The target is an NAD(+) ADP-ribosyltransferase from Rotaria.

Target sequence: MLGNVHVYCENNHVFDCMLNQTNVENNNNKFYLMQLLKGNDCKKYYVWLRWGRVGYNEQNNLEHFGCDLDEAKRFFCQKFSDKTKNDFYYRHTFTKYPGKYDYVQLDYNPSNECTFQDGLLS

Starting binder sequence: SRDRLPLSFEDVLAIAREFFPRLGIDPAEVREPYERSLEQQGRALSRPAIAQILFQVVHGRGRLSDRERRELIDRAAERLFERRLAQ

Co-folded model of the target and the binder:
């Protein structure tokens, strides 16, 4: 079933992000990966979460939202803001906060820009 | 560049209070995210950077839905940026 999904894209937003939190004082180096997934041929939505300490076993969770895209997006965006104190839609002007996760931008390449559209254009 | 402007703390505080008057926004609540943004984004702020500052000031506050809050943040950032471009 999940082998037939893709990362949801809407306008200029790919709903896939990597978060990291490093604190050398307490030897804390952990990650939090988030993806909003859509069925390839259906209106089924999921949020896939993977997390753990870098170099150790990870945990995961798959949240199901049925056909409710709005709730899937709210859940994804709420997780992003809870972890970072930043808004997902403005993540390219990210501001780091002590004690919160950082947003990992892998390089200057805009490869994470959406070039196709899954959702409704406004 | 054309997409960034040097905006003062007072500019950001004023627009935050204009769009979120019922929150009773205290200057200290705006100063921290404003100065943090300058440290990390530089002295000239883009429209998205203003929006991110406003988000950090108002996130989780008041009775607005997340959608309504984001709409107001976007409008406030746009208004401030265009207001200062006209000067």
């Amino acid at each position: 079933m999940l082998g037939n999904v893709h990362v949801y894209c809407e306008n200029n937003h790919v709903f896939d992000c990597m978060l990291n939190q490093t604190n050398v004082e307490n030897n804390n180096n952990k990650f939090y990966l988030m993806q909003l997934l859509k069925g390839n041929d259906c209106k089924k939505y999921y949020v896939w979460l993977r997390w753990g300490r870098v170099g150790y076993n990870e945990q995961n969770n798959l949240e199901h939202f049925g056909c409710d895209l709005d709730e899937a997006k709210r859940f994804f965006c709420q997780k992003f803001s809870d972890k970072t104190k930043n808004d997902f839609y403005y993540r390219h002007t990210f501001t780091k906060y002590p004690g919160k996760y950082d947003y990992v931008q892998l390089d200057y390449n805009p490869s994470n820009e959406c070039t196709f559209q899954d959702g409704l254009l406004s | 560049s054309r997409d960034r402007l040097p905006l003062s703390f007072e500019d950001v505080l004023a627009i935050a209070r204009e769009f979120f008057p019922r929150l009773g926004i205290d200057p200290a609540e705006v100063r921290e995210p404003y100065e943090r943004s300058l440290e990390q984004q530089g002295r000239a702020l883009s429209r998205p950077a203003i929006a991110q500052i406003l988000f950090q000031v108002v996130h989780g506050r008041g009775r607005l839905s997340d959608r309504e809050r984001r709409e107001l943040i976007d409008r406030a950032a746009e208004r401030l940026f265009e207001r200062r471009l006209a000067q």

All structures and binding effects described here are predicted by computation, and none has been measured.

## Mutant 1: R36F, A49T and Q56F

In the starting binder, the initial working design, R36 rests against target T95, Y97 and P98, A49 touches T93, and Q56 hydrogen-bonds to N86 and Y97. Incorporating R36F, A49T and Q56F is predicted to reduce affinity sharply. No reliable bound arrangement emerges. Phenylalanine cannot reproduce the hydrogen bonds of Q56, a plausible cost, although any of the swaps could be responsible.

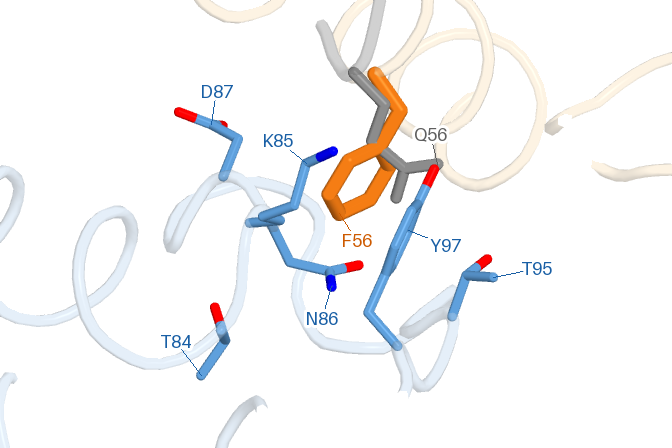
Q56F, overlaid on the earlier pose near target N86 and Y97, with the old side chain gray, the new one orange and target residues blue. Dashes in these pictures mark polar contacts in a single prediction; the text counts only contacts that most of the models share.

## Mutant 2: Q52R and D66T

Binder Q52 hydrogen-bonds to target N86 and the backbone of D87 and Y90, whereas D66 only grazes Q78. The modelled interaction between the target and the Q52R/D66T variant suffers greatly. Its placement is uncertain. Q52R is the likelier cause, since arginine is longer and lacks the amide oxygen that lets glutamine accept hydrogen bonds as well as donate them.

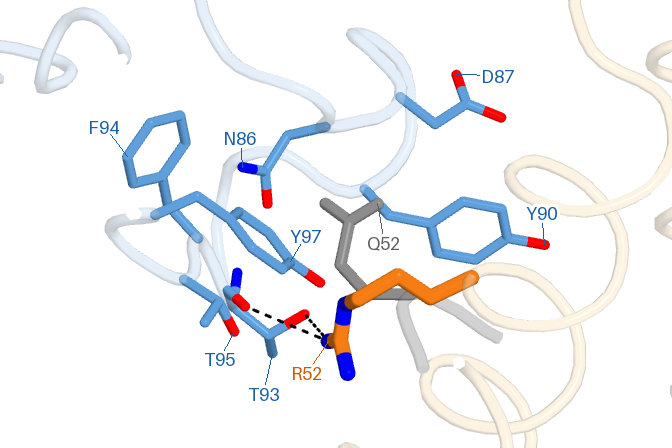
Q52R beside target N86, D87 and Y90.

## Mutant 3: Q40N and D74E

Binder Q40 contacts target T95 and K96, bonding to the K96 backbone, and binder D74 packs against and hydrogen-bonds to Y90. As long as Q40N and D74E are included, the binder is expected to underperform the working design. N40 touches only T95, and E74 keeps the Y90 bond without the packing. A new salt bridge from binder R70 to target D87 apparently does not compensate for these changes in side-chain reach.

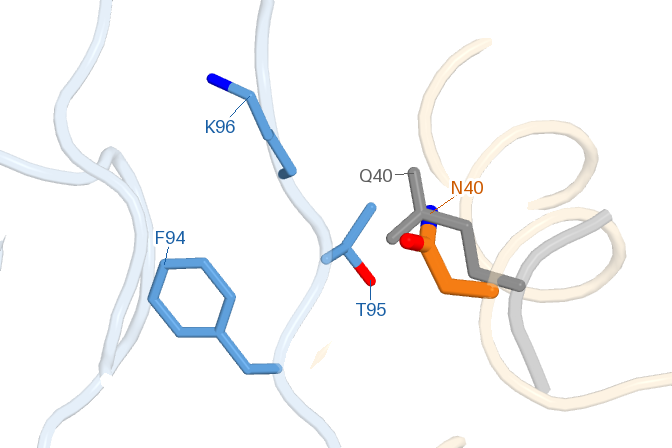
Q40N beside target F94, T95 and K96.

## Mutant 4: P48D and R70M

Binder P48 lies against target Y90 and bonds to T93 through its backbone, while R70 touches Y89. In the presence of P48D and R70M, predicted binding appears essentially unaffected. D48 retains the proline's contacts and adds a hydrogen bond to H92, and M70 lies against D87 and Y90. Both positions seem tolerant, perhaps because the backbone bond needs no particular side chain. Neither swap is kept.

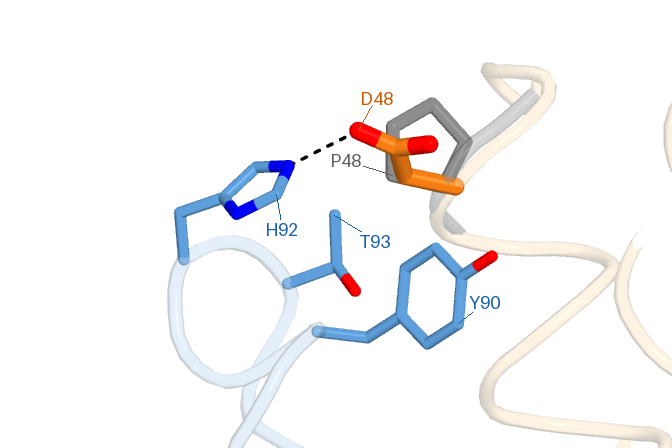
P48D beside target Y90, H92 and T93.

## Mutant 5: Q40A, Q41H and A49V

Binder Q40 bonds to the target's K96 backbone and Q41 to its F94 backbone, while Q41 and A49 both touch T93. Following Q40A, Q41H and A49V, the modelled complex shows severely impaired binding. A40 makes no lasting contact, H41 bonds to the T93 backbone instead, and V49 still touches T93. Binder P48 also loses its packing with Y90, and Q52 with D87. The branched valine may nudge helix 3 out of position, but its effect is not isolated.

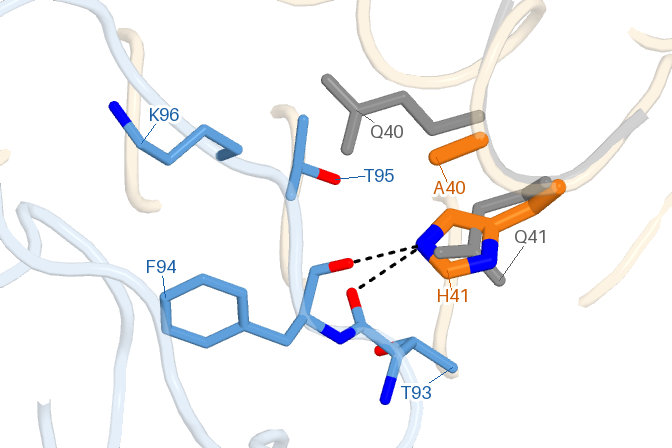
Q41H and Q40A beside target T93 to K96.

## Mutant 6: R22E, Q41H and H59Y

Binder R22 has no persistent target contact, Q41 engages target T93 and the F94 backbone, and H59, in a loop, brushes Q78 and S81. Incorporating R22E, Q41H and H59Y is predicted to boost affinity. H41 preserves the glutamine's contacts and adds a hydrogen bond to T95. Y59 packs against S81 and bonds to D82, probably because its hydroxyl reaches farther than histidine can. E22 makes no steady contact. The credit cannot be apportioned, and all three swaps enter the working design.

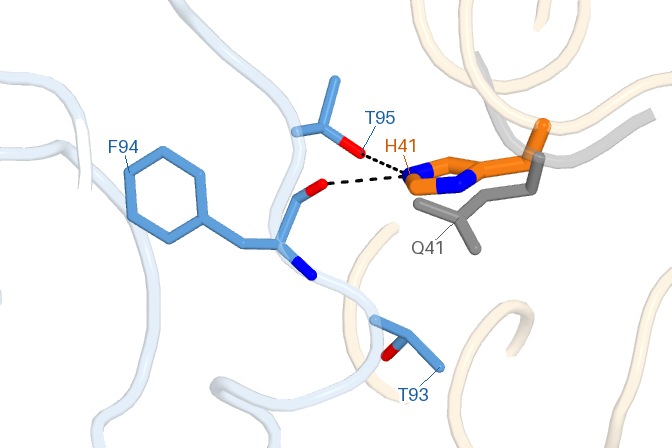
Q41H beside target T93, F94 and T95.

## Mutant 7: A51S, D66S and R70L

Binder A51 sits against target Y90, D66 skims the target's R74, and R70 touches Y89. The computed interaction between the target and the A51S/D66S/R70L variant suffers badly. No dependable pose is found. Serine may suit the aromatic face of Y90 poorly, or losing D66 may unsettle helix 4, but the contacts do not settle the matter.

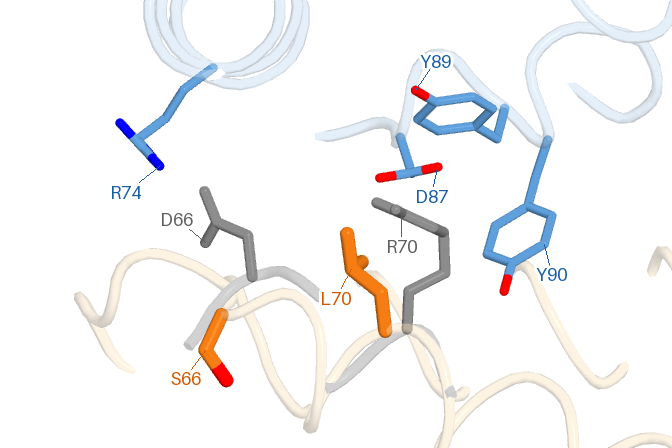
R70L and D66S, overlaid on the earlier pose near target R74, D87, Y89 and Y90.

## Mutant 8: L7F and H41Y

Binder L7 makes no regular target contact, while H41 touches target T93 and bonds to T95 and the F94 backbone. As long as L7F and H41Y are included, the binder is expected to outbind the working design. Y41 gives up the T95 bond but keeps the others' pattern of contact and now packs against F94. Nearby, Q40 gains a bond to the F94 backbone and Q56 to the T95 backbone, although R36 and Q40 lose some packing. The larger ring may cover this loop better, or F7 may act indirectly through the binder's fold. Both swaps are carried forward.

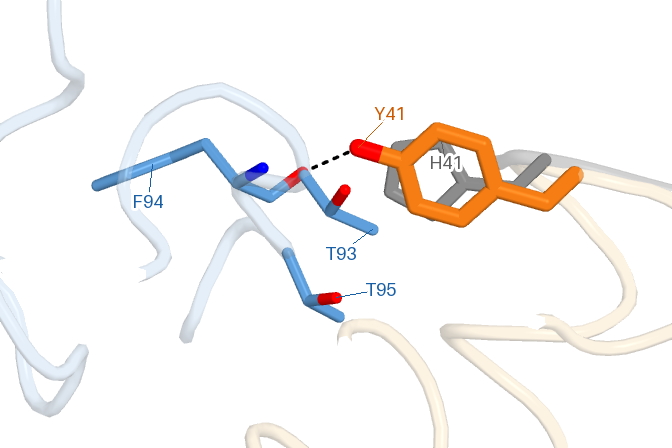
H41Y beside target T93, F94 and T95.

## Mutant 9: Q40T, Y41H and Q52L

Binder Q40 bonds to the target backbone at F94 and K96, Y41 covers T93 and F94, and Q52 bonds to N86, D87 and Y90. In the presence of Q40T, Y41H and Q52L, predicted binding appears greatly diminished. The binder cannot be placed with confidence. Histidine has already served at position 41, so suspicion falls mainly on leucine, which cannot form the side-chain hydrogen bonds of Q52.

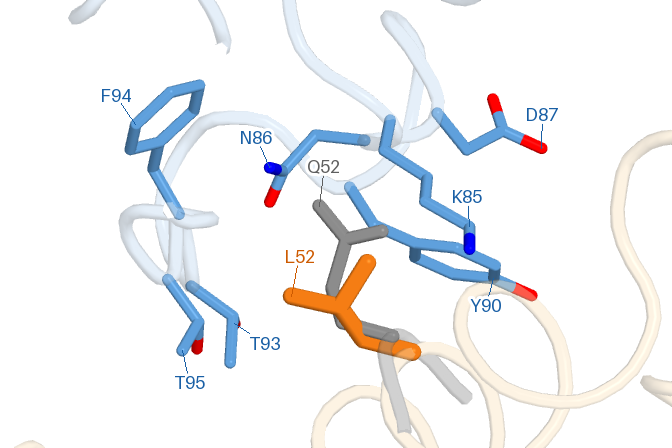
Q52L beside target N86, D87 and Y90.

## Mutant 10: R36I and F55L

Binder R36 lies along target Y97 and P98, and F55 spans S81, K85, N86 and D87. Following R36I and F55L, the modelled complex shows heavily impaired binding. Its geometry is unresolved. Each swap replaces a long or broad side chain with a compact aliphatic one, which probably covers less target surface.

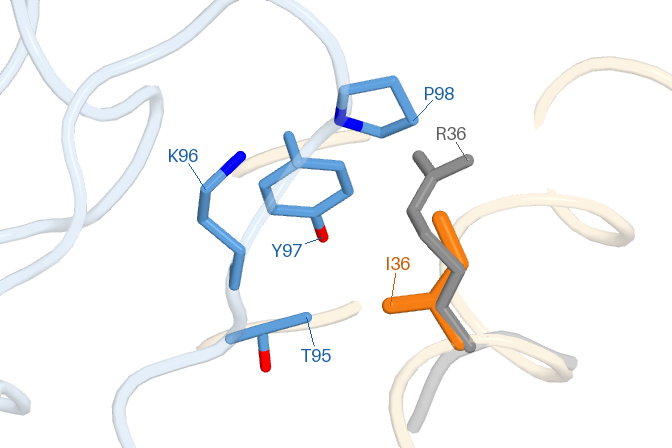
R36I beside target T95, Y97 and P98.

## Mutant 11: Q56P, R70K and D74A

Binder Q56 bonds to the target backbone at K85 and T95 and touches Y97. R70 forms a salt bridge with D87 and touches Y89, and D74 bonds to Y90. Incorporating Q56P, R70K and D74A is predicted to reduce affinity. K70 preserves the salt bridge, but P56 only touches K85 and A74 scarcely reaches Y90. The missing hydrogen bonds are a likely cause, and proline may also distort helix 3.

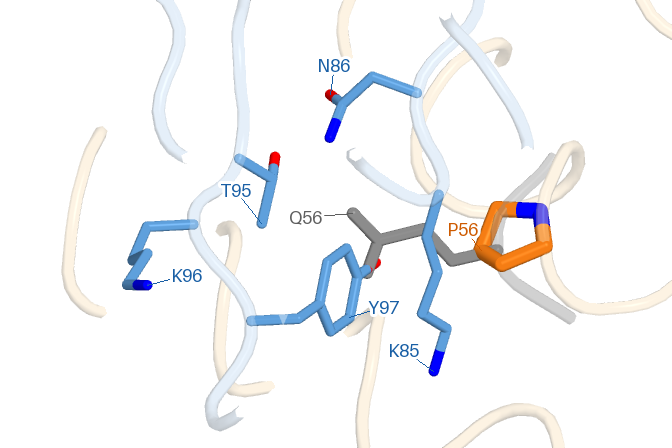
Q56P beside target K85, T95 and Y97.

## Mutant 12: Y41L and D74Q

Binder Y41 packs against target T93 and F94 and bonds to the F94 backbone, while D74 bonds to Y90. The predicted interaction between the target and the Y41L/D74Q variant suffers markedly. No convincing complex results. Leucine lacks the polar group that glutamine, histidine and tyrosine each offer at position 41, though the loss of charge at 74 may contribute.

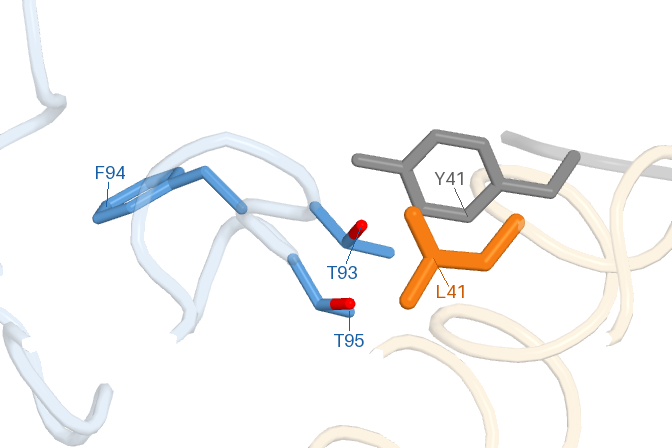
Y41L, overlaid on the earlier pose near target T93, F94 and T95.

## Mutant 13: Y41H, Q52M and Q56K

Binder Y41 engages target T93 and F94, Q52 bonds to N86, D87 and Y90, and Q56 to the K85 and T95 backbone. As long as Y41H, Q52M and Q56K are included, the binder is expected to fall far behind the working design. Its pose is indeterminate. Methionine approximates glutamine's size without its amide, and K56 brings positive charge near target K85, so either could disrupt this polar patch.

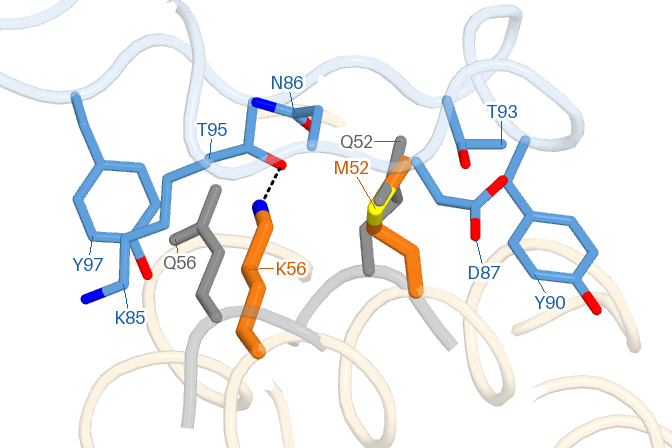
Q52M and Q56K beside target K85, N86, D87, Y90 and Y97.

## Mutant 14: R36M and F55M

Binder R36 contacts target Y97 and P98, and F55 covers S81 and K85 to D87. In the presence of R36M and F55M, modelled binding appears strongly diminished. M36 retains only Y97 and M55 only D87, while binder Q56 loses its bond to the T95 backbone. A slender, flexible methionine seems a poor substitute for the flat guanidinium of arginine or the ring of phenylalanine.

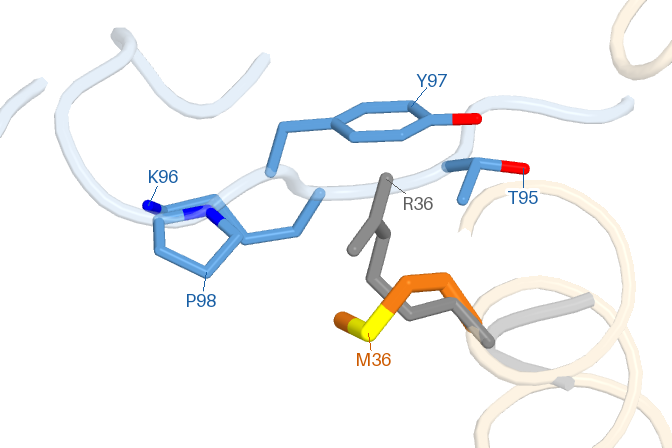
R36M beside target T95, Y97 and P98.

## Mutant 15: R36L and Y41M

On helix 2, binder R36 meets target Y97 and P98, and Y41 meets T93 and F94. Following R36L and Y41M, the predicted complex shows drastically impaired binding. No trustworthy pose remains. Both swaps remove polar groups facing a loop with exposed backbone, which suggests that hydrophobic contact alone is insufficient here.

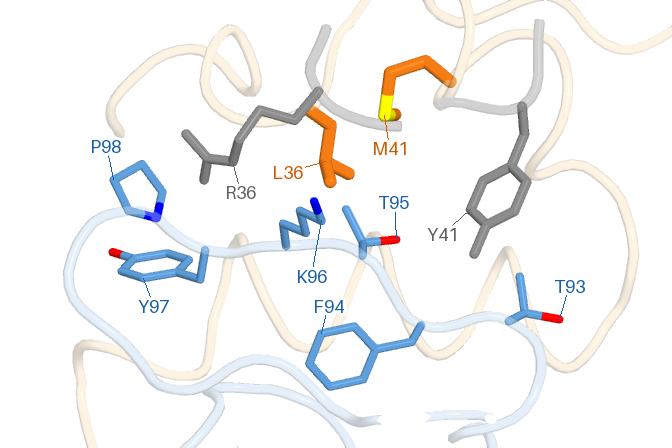
R36L and Y41M, overlaid on the earlier pose near target T93 to P98.

## Mutant 16: Q40A and Y41H

Binder Q40 bonds to the target's F94 and K96 backbone, and Y41 packs against T93 and F94, also bonding to the F94 backbone. Incorporating Q40A and Y41H is predicted to boost affinity. A40 hardly contacts the target, but H41 bonds to the backbone of both T93 and F94. Binder R36 regains T95, and P48 and A49 regain their original contacts with T93, although Q56 loses its T95 backbone bond. The smaller pair may let the target loop settle more comfortably, and both swaps join the working design. Their presence in mutant 5 points to A49V, or the different background, as the problem there.

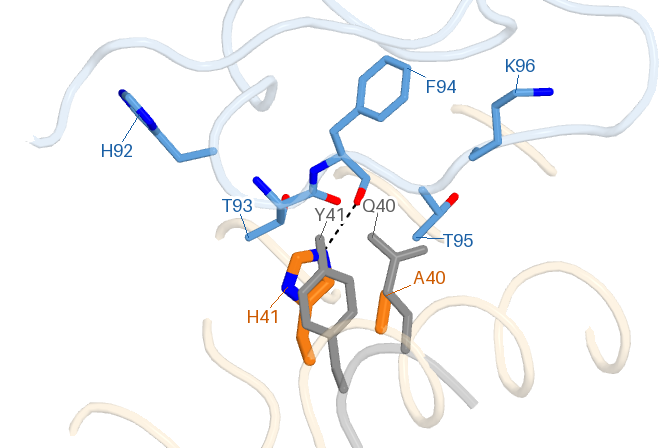
Y41H and Q40A beside target T93 to K96.

## Mutant 17: A40I and Y59H

Binder A40 grazes target F94 and T95, while Y59 bonds to Q78 and D82 and rests against S81. The computed interaction between the target and the A40I/Y59H variant suffers severely. The binder has no well-defined placement. Histidine probably falls short of D82, as it does in the starting design, and branched isoleucine may crowd the target loop.

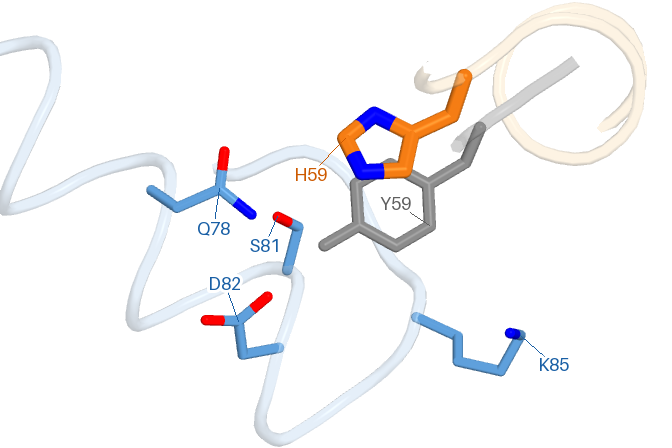
Y59H beside target Q78, S81 and D82.

## Mutant 18: S46G, A51R and R70Y

Binder S46 brushes target T93, A51 touches Y90, and R70 pairs with D87 and touches Y89. As long as S46G, A51R and R70Y are included, the binder is expected to track the working design closely. G46 has no stable contact, R51 still lies against Y90, and Y70 hydrogen-bonds to D87 while packing against Y89 and Y90. This aromatic contact may offset the lost salt bridge. The swaps are not retained.

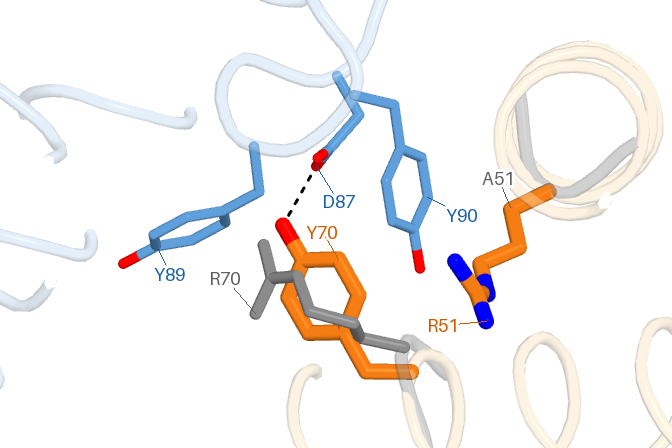
R70Y and A51R beside target D87, Y89 and Y90.

## What the predictions favor

The best design is mutant 16, which differs from the start by L7F, R22E, Q40A, Q41H and H59Y. It has a confidently modelled interface and is predicted to bind far better than the starting binder.

Final binder sequence: SRDRLPFSFEDVLAIAREFFPELGIDPAEVREPYERSLEAHGRALSRPAIAQILFQVVYGRGRLSDRERRELIDRAAERLFERRLAQ

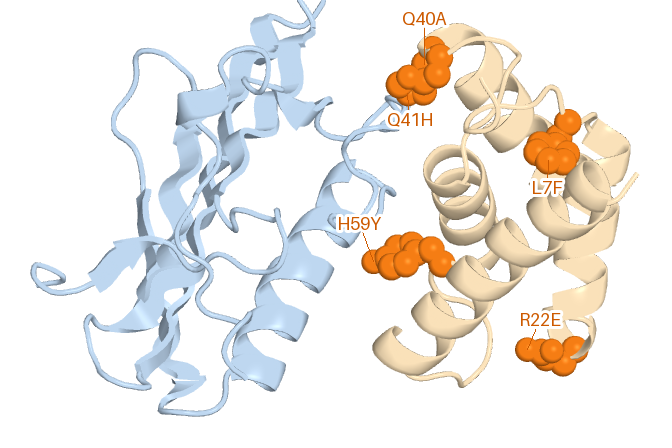
The final complex, with the target pale blue, the binder pale orange and side chains that differ from the start as orange spheres.

The predictions favor a binder that hydrogen-bonds extensively to the target loop from K85 to P98, although no swap is tested alone. Binder glutamines at 52 and 56 supply the central network around target N86, with F55 providing a broad packing surface. R36 covers target T95 and Y97, and a polar ring at 41, preferably histidine beside a small A40, engages the T93 and F94 backbone. Y59 extends the interface to target Q78 and D82, and D74 bonds to Y90.

Binder positions 46, 48, 51 and 70 accept some variation, whereas alanine remains the safer choice at 49. The predictions disfavor purely hydrophobic replacements at 36, 41, 52 and 56, a positive charge at 52 or 56, loss of the ring at 55, and branched side chains at 40 or 49.